# Nanobody variants against a MIP18 family-like domain-containing protein

Target, a MIP18 family-like domain-containing protein: MKFTDDQIADIGEEIINVLKTVYDPEIPVDIYELGLVYDVQISDDADVKIIMTLTTPNCPVAETLPQEVKDKVAEVENVKSVDLELTFEPSWNKDMMSEEAKFELGML

Starting nanobody, numbered sequentially along the chain: QLQLVESGGGLVQAGGSMRLSCAASRNVEEATVGWHRQAPGKQRELVAKITGIIIVLADSVKGRFTISRDNTKNTVYLQMNSLKVEDTAVYYCAARFIGLPEEYWGQGTQVTVSS

In silico complex, binder last:
């Protein structure tokens, strides 16, 4: 089923809202504001691919956090499928955090 | 004055790769920037667009094309891999900038895929 541009935009907005509910276990900031999500790719038929990273490559939540993201995004209305790619290119660093996150953590 | 300048088009064999560039005269970090294409006798269609971390791809190009942004150069790229003859078209960059109501279009660049 092909969605309109407006419907895809709504799906994208809802995905971002969901990403803001997922938190890193070590830094008290959601993964969206933390800058862990590099791309959210959405096709015309609402197949979703998420490209994300972790704060370190040997993070102990390497299996559970990506699965939580995948599961929560799959629950967004009209999302047909979710594929998630974990990458460390580029490696995450704290400058990737939003200005809001930096302010809340006392970095500004 | 706002300008979008496409480059990178040309002739390529099927199965090949090509990268298109869309250089803007204004910051693109929070803009919606997209690539559209128009083949002879057909209507212009969306290929890909990027807004923030959200990327929208036409089904016909997913897995083959990627879109990216370099904010330091105010440039958006379309990387086209595994090109097919049906990808032959004039490719247009289009952008909507935050705070401006209108959509701006580049002049287009021809991509020709030969068998």
């Amino acid at each position: 089923m092909k969605f309109t541009d407006d419907q895809i935009a709504d799906i994208g907005e809802e995905i971002i809202n969901v990403l803001k509910t997922v938190y890193d276990p070590e830094i008290p900031v959601d993964i969206y504001e933390l800058g862990l999500v590099y791309d959210v790719q959405i096709s015309d038929d609402a197949d979703v691919k998420i490209i994300m990273t972790l704060t370190t490559p040997n993070c102990p939540v390497a299996e559970t956090l990506p699965q939580e993201v995948k599961d929560k995004v799959a629950e967004v209305e009209n999302v047909k499928s979710v594929d998630l790619e974990l990458t460390f290119e580029p490696s995450w660093n704290k400058d990737m955090m939003s200005e809001e996150a930096k302010f809340e953590l006392g970095m500004l | 004055q706002l300008q979008l300048v496409e480059s990178g088009g040309g002739l390529v064999q099927a199965g090949g790769s090509m990268r298109l560039s869309c250089a803007a005269s204004r910051n693109v970090e929070e803009a919606t920037v997209g690539w559209h294409r128009q083949a002879p006798g057909k209507q212009r269609e969306l290929v890909a667009k990027i807004t923030g971390i959200i990327i929208v791809l036409a089904d016909s190009v997913k897995g083959r094309f990627t879109i990216s942004r370099d904010n330091t150069k105010n440039t958006v790229y379309l990387q086209m891999n595994s090109l097919k003859v049906e990808d032959t078209a004039v490719y247009y960059c289009a952008a909507r900038f935050i705070g401006l109501p209108e959509e701006y279009w580049g002049q287009g660049t021809q991509v020709t895929v030969s068998s």

All structures and binding outcomes described here were computed, not measured.

(1) In the presence of Ile55→Phe + Val56→Ile, both in the binder's CDR2, predicted binding appeared diminished. Ile55 had lain against target Asp39 and Gln41 and made backbone hydrogen bonds with target Val40 and Ile42, while Val56 had touched target Ile8. The mutant could not be placed reliably on the target, and the effects of the two replacements could not be separated.

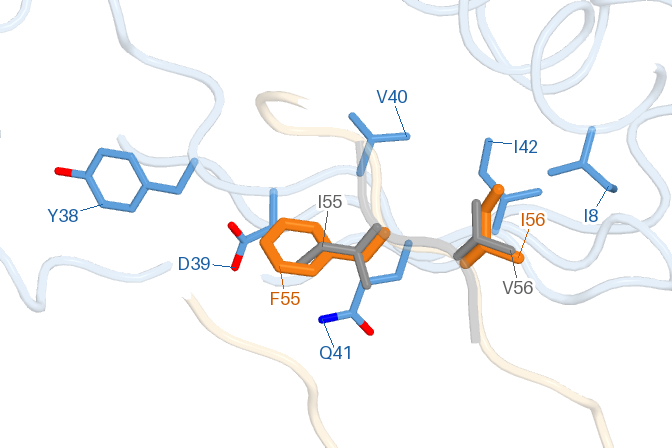
Ile55→Phe + Val56→Ile near target Ile8, Asp39 and Gln41, with old side chains in gray, new ones in orange and target residues in blue. These views use one predicted model apiece and draw its polar contacts as dashes; a bond that most other predictions lack is treated as absent in the text.

(2) Ile53→Phe in the binder's CDR2 was expected to lower affinity. Isoleucine had nestled against target Tyr32, Val37 and Val40, its backbone hydrogen-bonded to that of Val40. No dependable binding mode emerged with phenylalanine, whose rigid ring may have been the wrong shape for this hydrophobic patch.

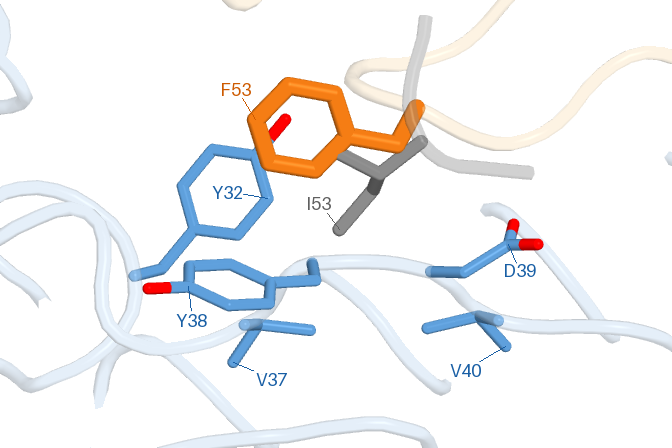
Ile53→Phe beside target Tyr32, Val37 and Val40.

(3) With Ile53→Glu introduced, the computed affinity held about steady. The binder sat differently, however, with Glu53 against target Glu99 instead of the hydrophobic patch. Contact between two acidic residues did not explain the level result, and the replacement was not kept.

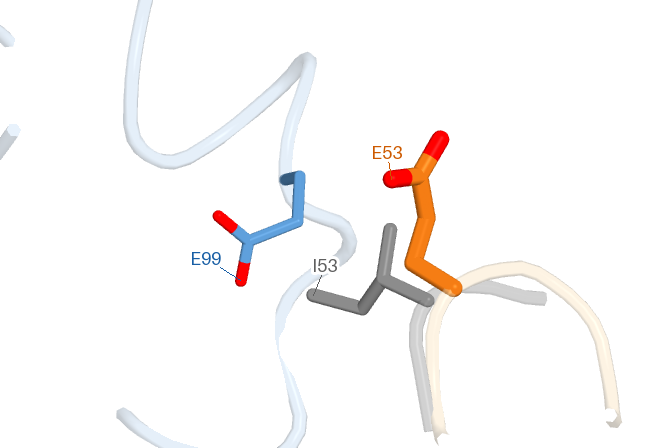
Ile53→Glu near target Glu99, with the old binder laid onto the new pose.

(4) By the model's reckoning, the Ile55→Trp + Val56→Ala mutant was a weaker binder than the running best. Its position on the target was uncertain. Tryptophan may have been too bulky beside target Asp39 and Gln41, or alanine too short to reach target Ile8.

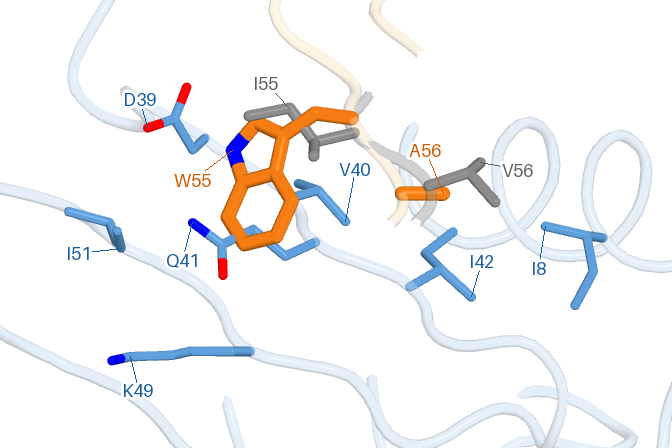
Ile55→Trp + Val56→Ala laid onto the earlier pose, near target Ile8, Asp39 and Gln41.

(5) For Ile53→Lys + Ile55→Leu, the predicted verdict on binding was little change. Lys53 kept the backbone bond to target Val40 and still touched Tyr32, perhaps through its hydrocarbon stem, but no longer packed against Val37 or Val40. Leu55 reproduced the contacts of isoleucine. The preserved backbone pairing may explain why the pair was tolerated. The starting design remained the running best.

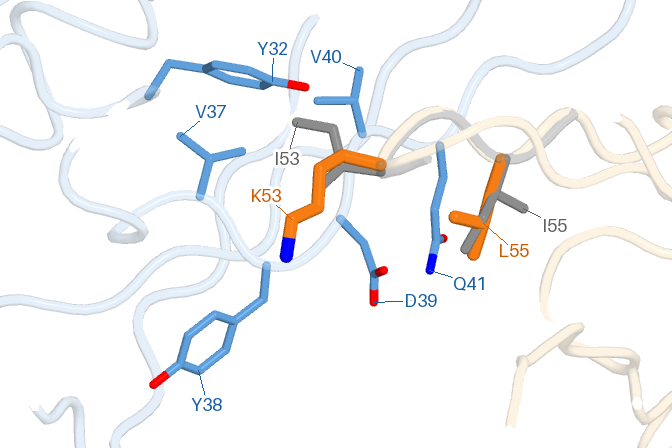
Ile53→Lys + Ile55→Leu with target Tyr32, Asp39, Val40 and Gln41.

(6) Per the model, Ile53→Leu + Leu57→Tyr probably lowered affinity. Leu57, also in CDR2, had contributed a backbone hydrogen bond to target Ile42, and Ile53 had covered the patch around target Val37. With no trustworthy structure for the mutant, neither the shifted branch at position 53 nor the ring at 57 could be singled out.

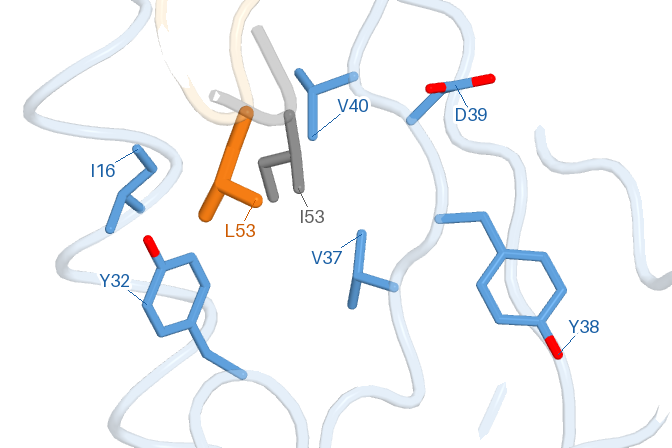
Ile53→Leu laid onto the earlier pose, near target Tyr32, Val37 and Val40.

(7) In the presence of Lys49→His + Ile55→Gln, modelled binding appeared essentially unaffected. The binder's Lys49 had only grazed target Asp5, and histidine made no lasting contact. Gln55 retained the packing and backbone bonds of isoleucine and added a hydrogen bond to target Asp39. A polar side chain thus seemed acceptable on this polar surface, but the pair was not carried forward.

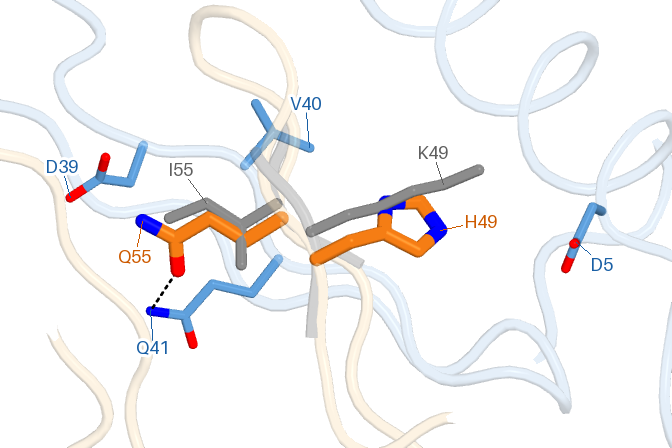
Lys49→His + Ile55→Gln with target Asp5, Asp39 and Gln41.

(8) Ile55→Tyr was expected to reduce affinity for the target. Where isoleucine had rested across target Asp39 and Gln41, tyrosine gave no well-defined complex. This single replacement suggested that an aromatic ring fitted poorly here, which may also have contributed in mutants 1 and 4.

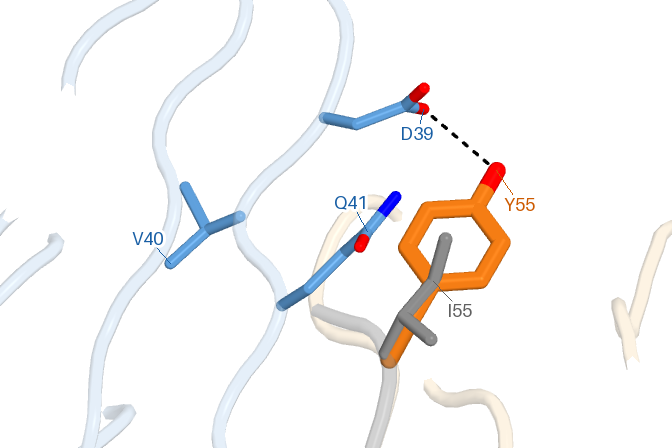
Ile55→Tyr beside target Asp39, Val40 and Gln41.

(9) With Ile55→Leu + Leu57→Asp introduced, predicted affinity fell. The original residues had paired with the target backbone at Val40 and Ile42, whereas the mutant's contacts could not be assigned. Because Leu55 had been tolerated in mutant 5, suspicion rested on Asp57, which would add negative charge near an already acidic stretch of the target.

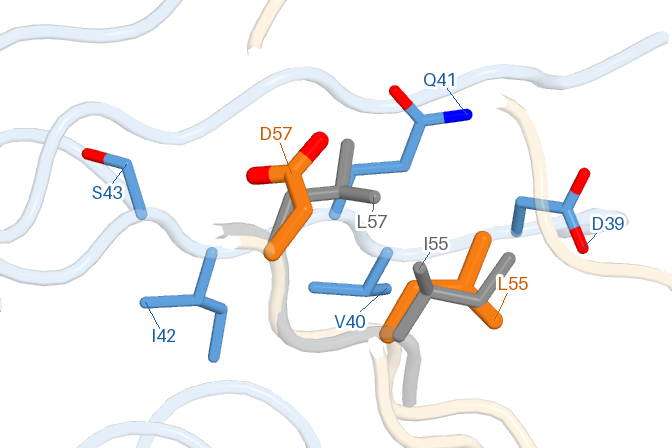
Ile55→Leu + Leu57→Asp laid onto the earlier pose, along target Asp39 to Ser43.

(10) The Ile55→Trp + Val56→Phe mutant was computed to bind more weakly than the running best. Large rings replaced the compact side chains that had met target Asp39, Gln41 and Ile8, and no convincing arrangement was found. The result agreed with the other aromatic replacements at position 55, although Phe56 may have shared responsibility.

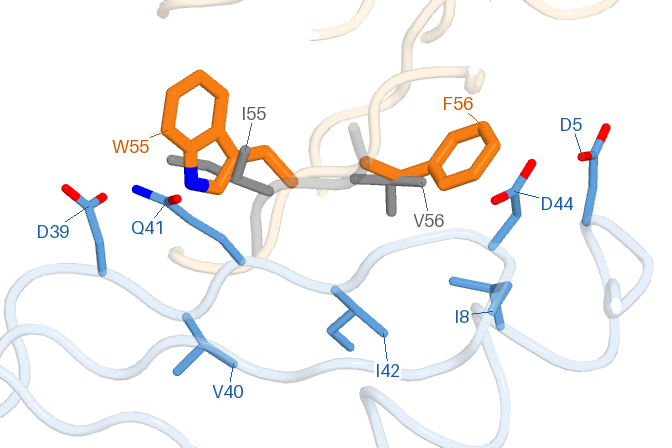
Ile55→Trp + Val56→Phe near target Ile8, Asp39 and Gln41.

(11) For Ile53→Val + Ala58→Arg, the predicted verdict was greatly improved binding. Ala58 in CDR2 had scarcely reached target Asp44; arginine lay against it and formed salt bridges with both Asp44 and Asp5. Val53 kept its backbone bond but traded the packing of isoleucine for contact with target Tyr38. In the binder's framework, Asp59 gained a salt bridge to target Lys2 and a hydrogen bond to the backbone of target Asp44, while Lys62 settled against target Ser43. Charge complementarity was a plausible cause, though neither replacement was tested alone. Both entered the running best.

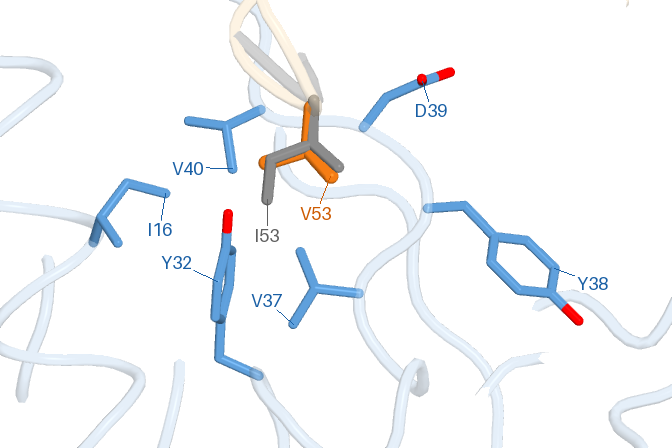
Ile53→Val with target Tyr32, Val37, Tyr38 and Val40.

(12) According to the model, Leu57→His + Arg58→Asp probably lowered affinity sharply. The mutant had no reliable placement. Reversing the charge that had bridged target Asp5 and Asp44 presumably turned attraction into repulsion, though His57 might also have disturbed the backbone bond to target Ile42.

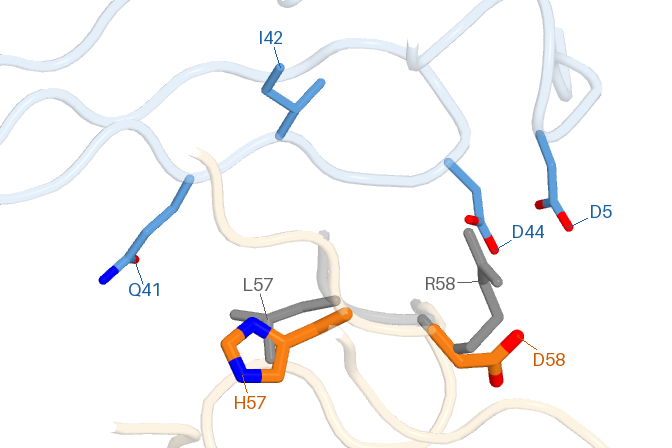
Leu57→His + Arg58→Asp near target Asp5, Ile42 and Asp44.

(13) In the presence of Val53→Arg, computed binding appeared diminished. Arginine kept valine's contacts with target Tyr38 and Val40, reached Tyr32 and hydrogen-bonded to the backbone of Val37, while the binder's Lys62 lost touch with target Ser43. These contacts did not readily explain the decline; confining a long, charged side chain may have cost more than it returned.

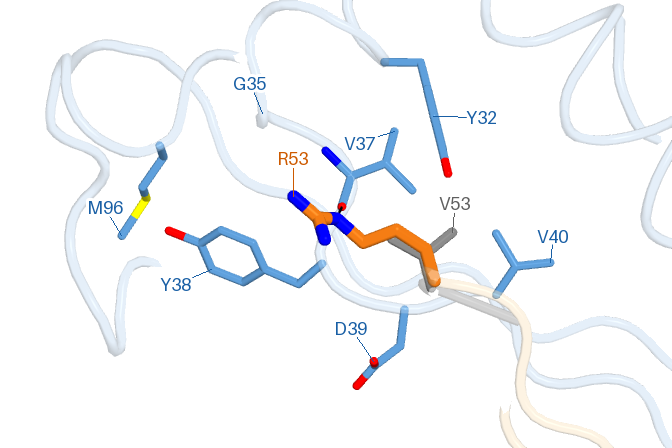
Val53→Arg among target Tyr32, Val37, Tyr38 and Val40.

(14) Thr32→Glu + Arg58→Lys in the binder was expected to raise affinity. Position 32, in CDR1, made no persistent target contact before or after, and Lys58 bridged target Asp5 and Asp44 just as arginine had. The contacts therefore left the gain unexplained. Both replacements were carried into the running best.

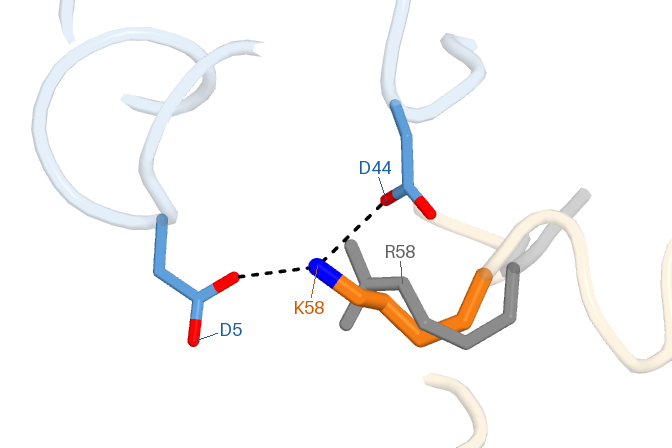
Arg58→Lys with target Asp5 and Asp44.

(15) With Val53→Glu + Ile54→Trp introduced, modelled affinity fell steeply. Val53 had touched target Tyr38, and Ile54 had fitted among Gly12 and Ile16 of a target helix and Val40 and Ile42 of the target strand. The mutant adopted another pose, with Trp54 against target Asp95 and Glu53 hydrogen-bonded to the backbone of target Glu99, close to its like charge. Tryptophan may have overfilled the original site, but its effect was not isolated.

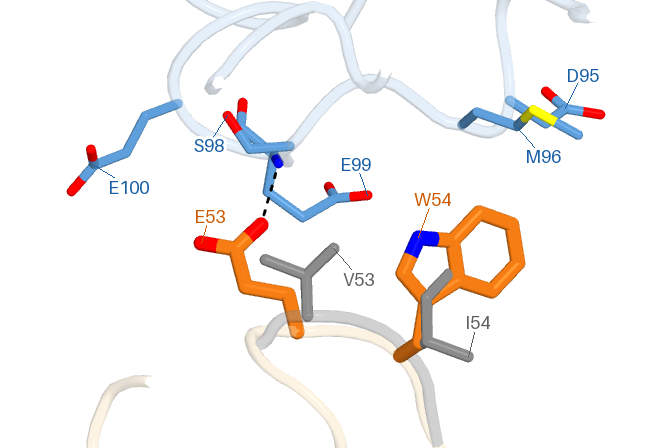
Val53→Glu + Ile54→Trp near target Asp95 and Glu99, with the old binder laid onto the new pose.

(16) By the model's reckoning, the Val53→Ile mutant was a stronger binder than the running best. The restored isoleucine kept the contact with target Tyr38 and the backbone bond, and regained packing against target Tyr32, Val37 and Val40. Its extra carbon probably filled the patch more completely, which also suggested that Arg58 had driven the gain in mutant 11. The replacement was kept.

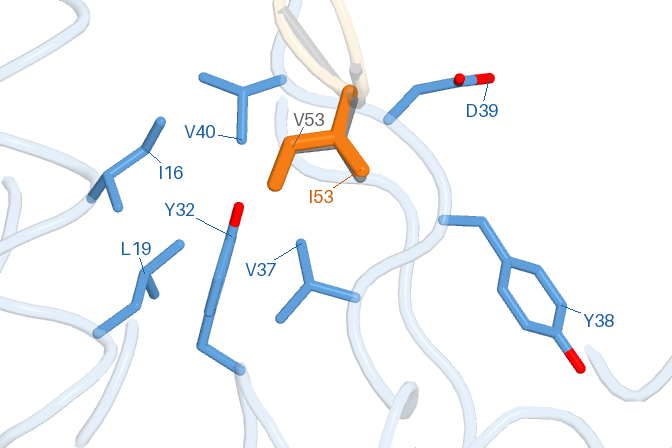
Val53→Ile with target Tyr32, Val37, Tyr38 and Val40.

The best design overall differed from the start by Thr32→Glu + Ala58→Lys and was predicted to bind far better, through a confidently modelled interface.

Its sequence was: QLQLVESGGGLVQAGGSMRLSCAASRNVEEAEVGWHRQAPGKQRELVAKITGIIIVLKDSVKGRFTISRDNTKNTVYLQMNSLKVEDTAVYYCAARFIGLPEEYWGQGTQVTVSS

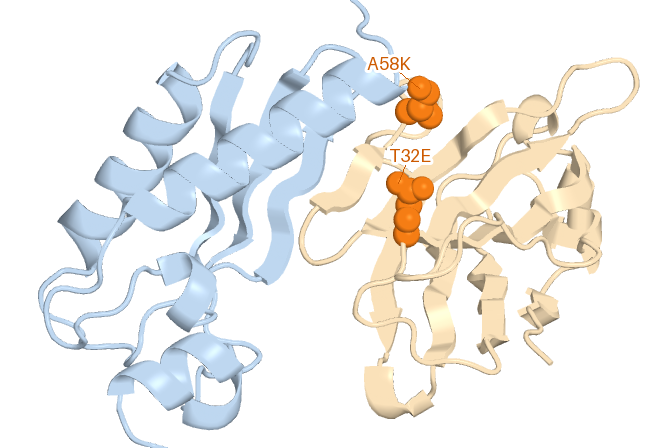
The final complex, with the target in pale blue, the binder in pale orange and the changed side chains, Glu32 and Lys58, as orange spheres.

For this target, the predictions favored a binder whose CDR2 backbone, at positions 53, 55 and 57, paired with the target strand at Val40 and Ile42. Isoleucine at 53 suited the patch of target Tyr32, Val37, Tyr38 and Val40 better than valine or phenylalanine. Ile54 and Val56 supplied compact hydrophobic contacts with the target helix, though neither was varied alone. Position 55 accommodated isoleucine and, in paired replacements, leucine or glutamine.

Beyond that segment, the predictions favored lysine or arginine at 58 to bridge target Asp5 and Asp44, supported by framework salt bridges from Asp59 to target Lys2 and from Lys62 to target Asp47. The binder's Glu32 had no evident interface role. Replacements to avoid were aromatic rings at 53 or 55 and arginine at 53 and, on the less direct evidence of double mutants, rings at 54, 56 or 57 and acidic side chains at 57 or 58.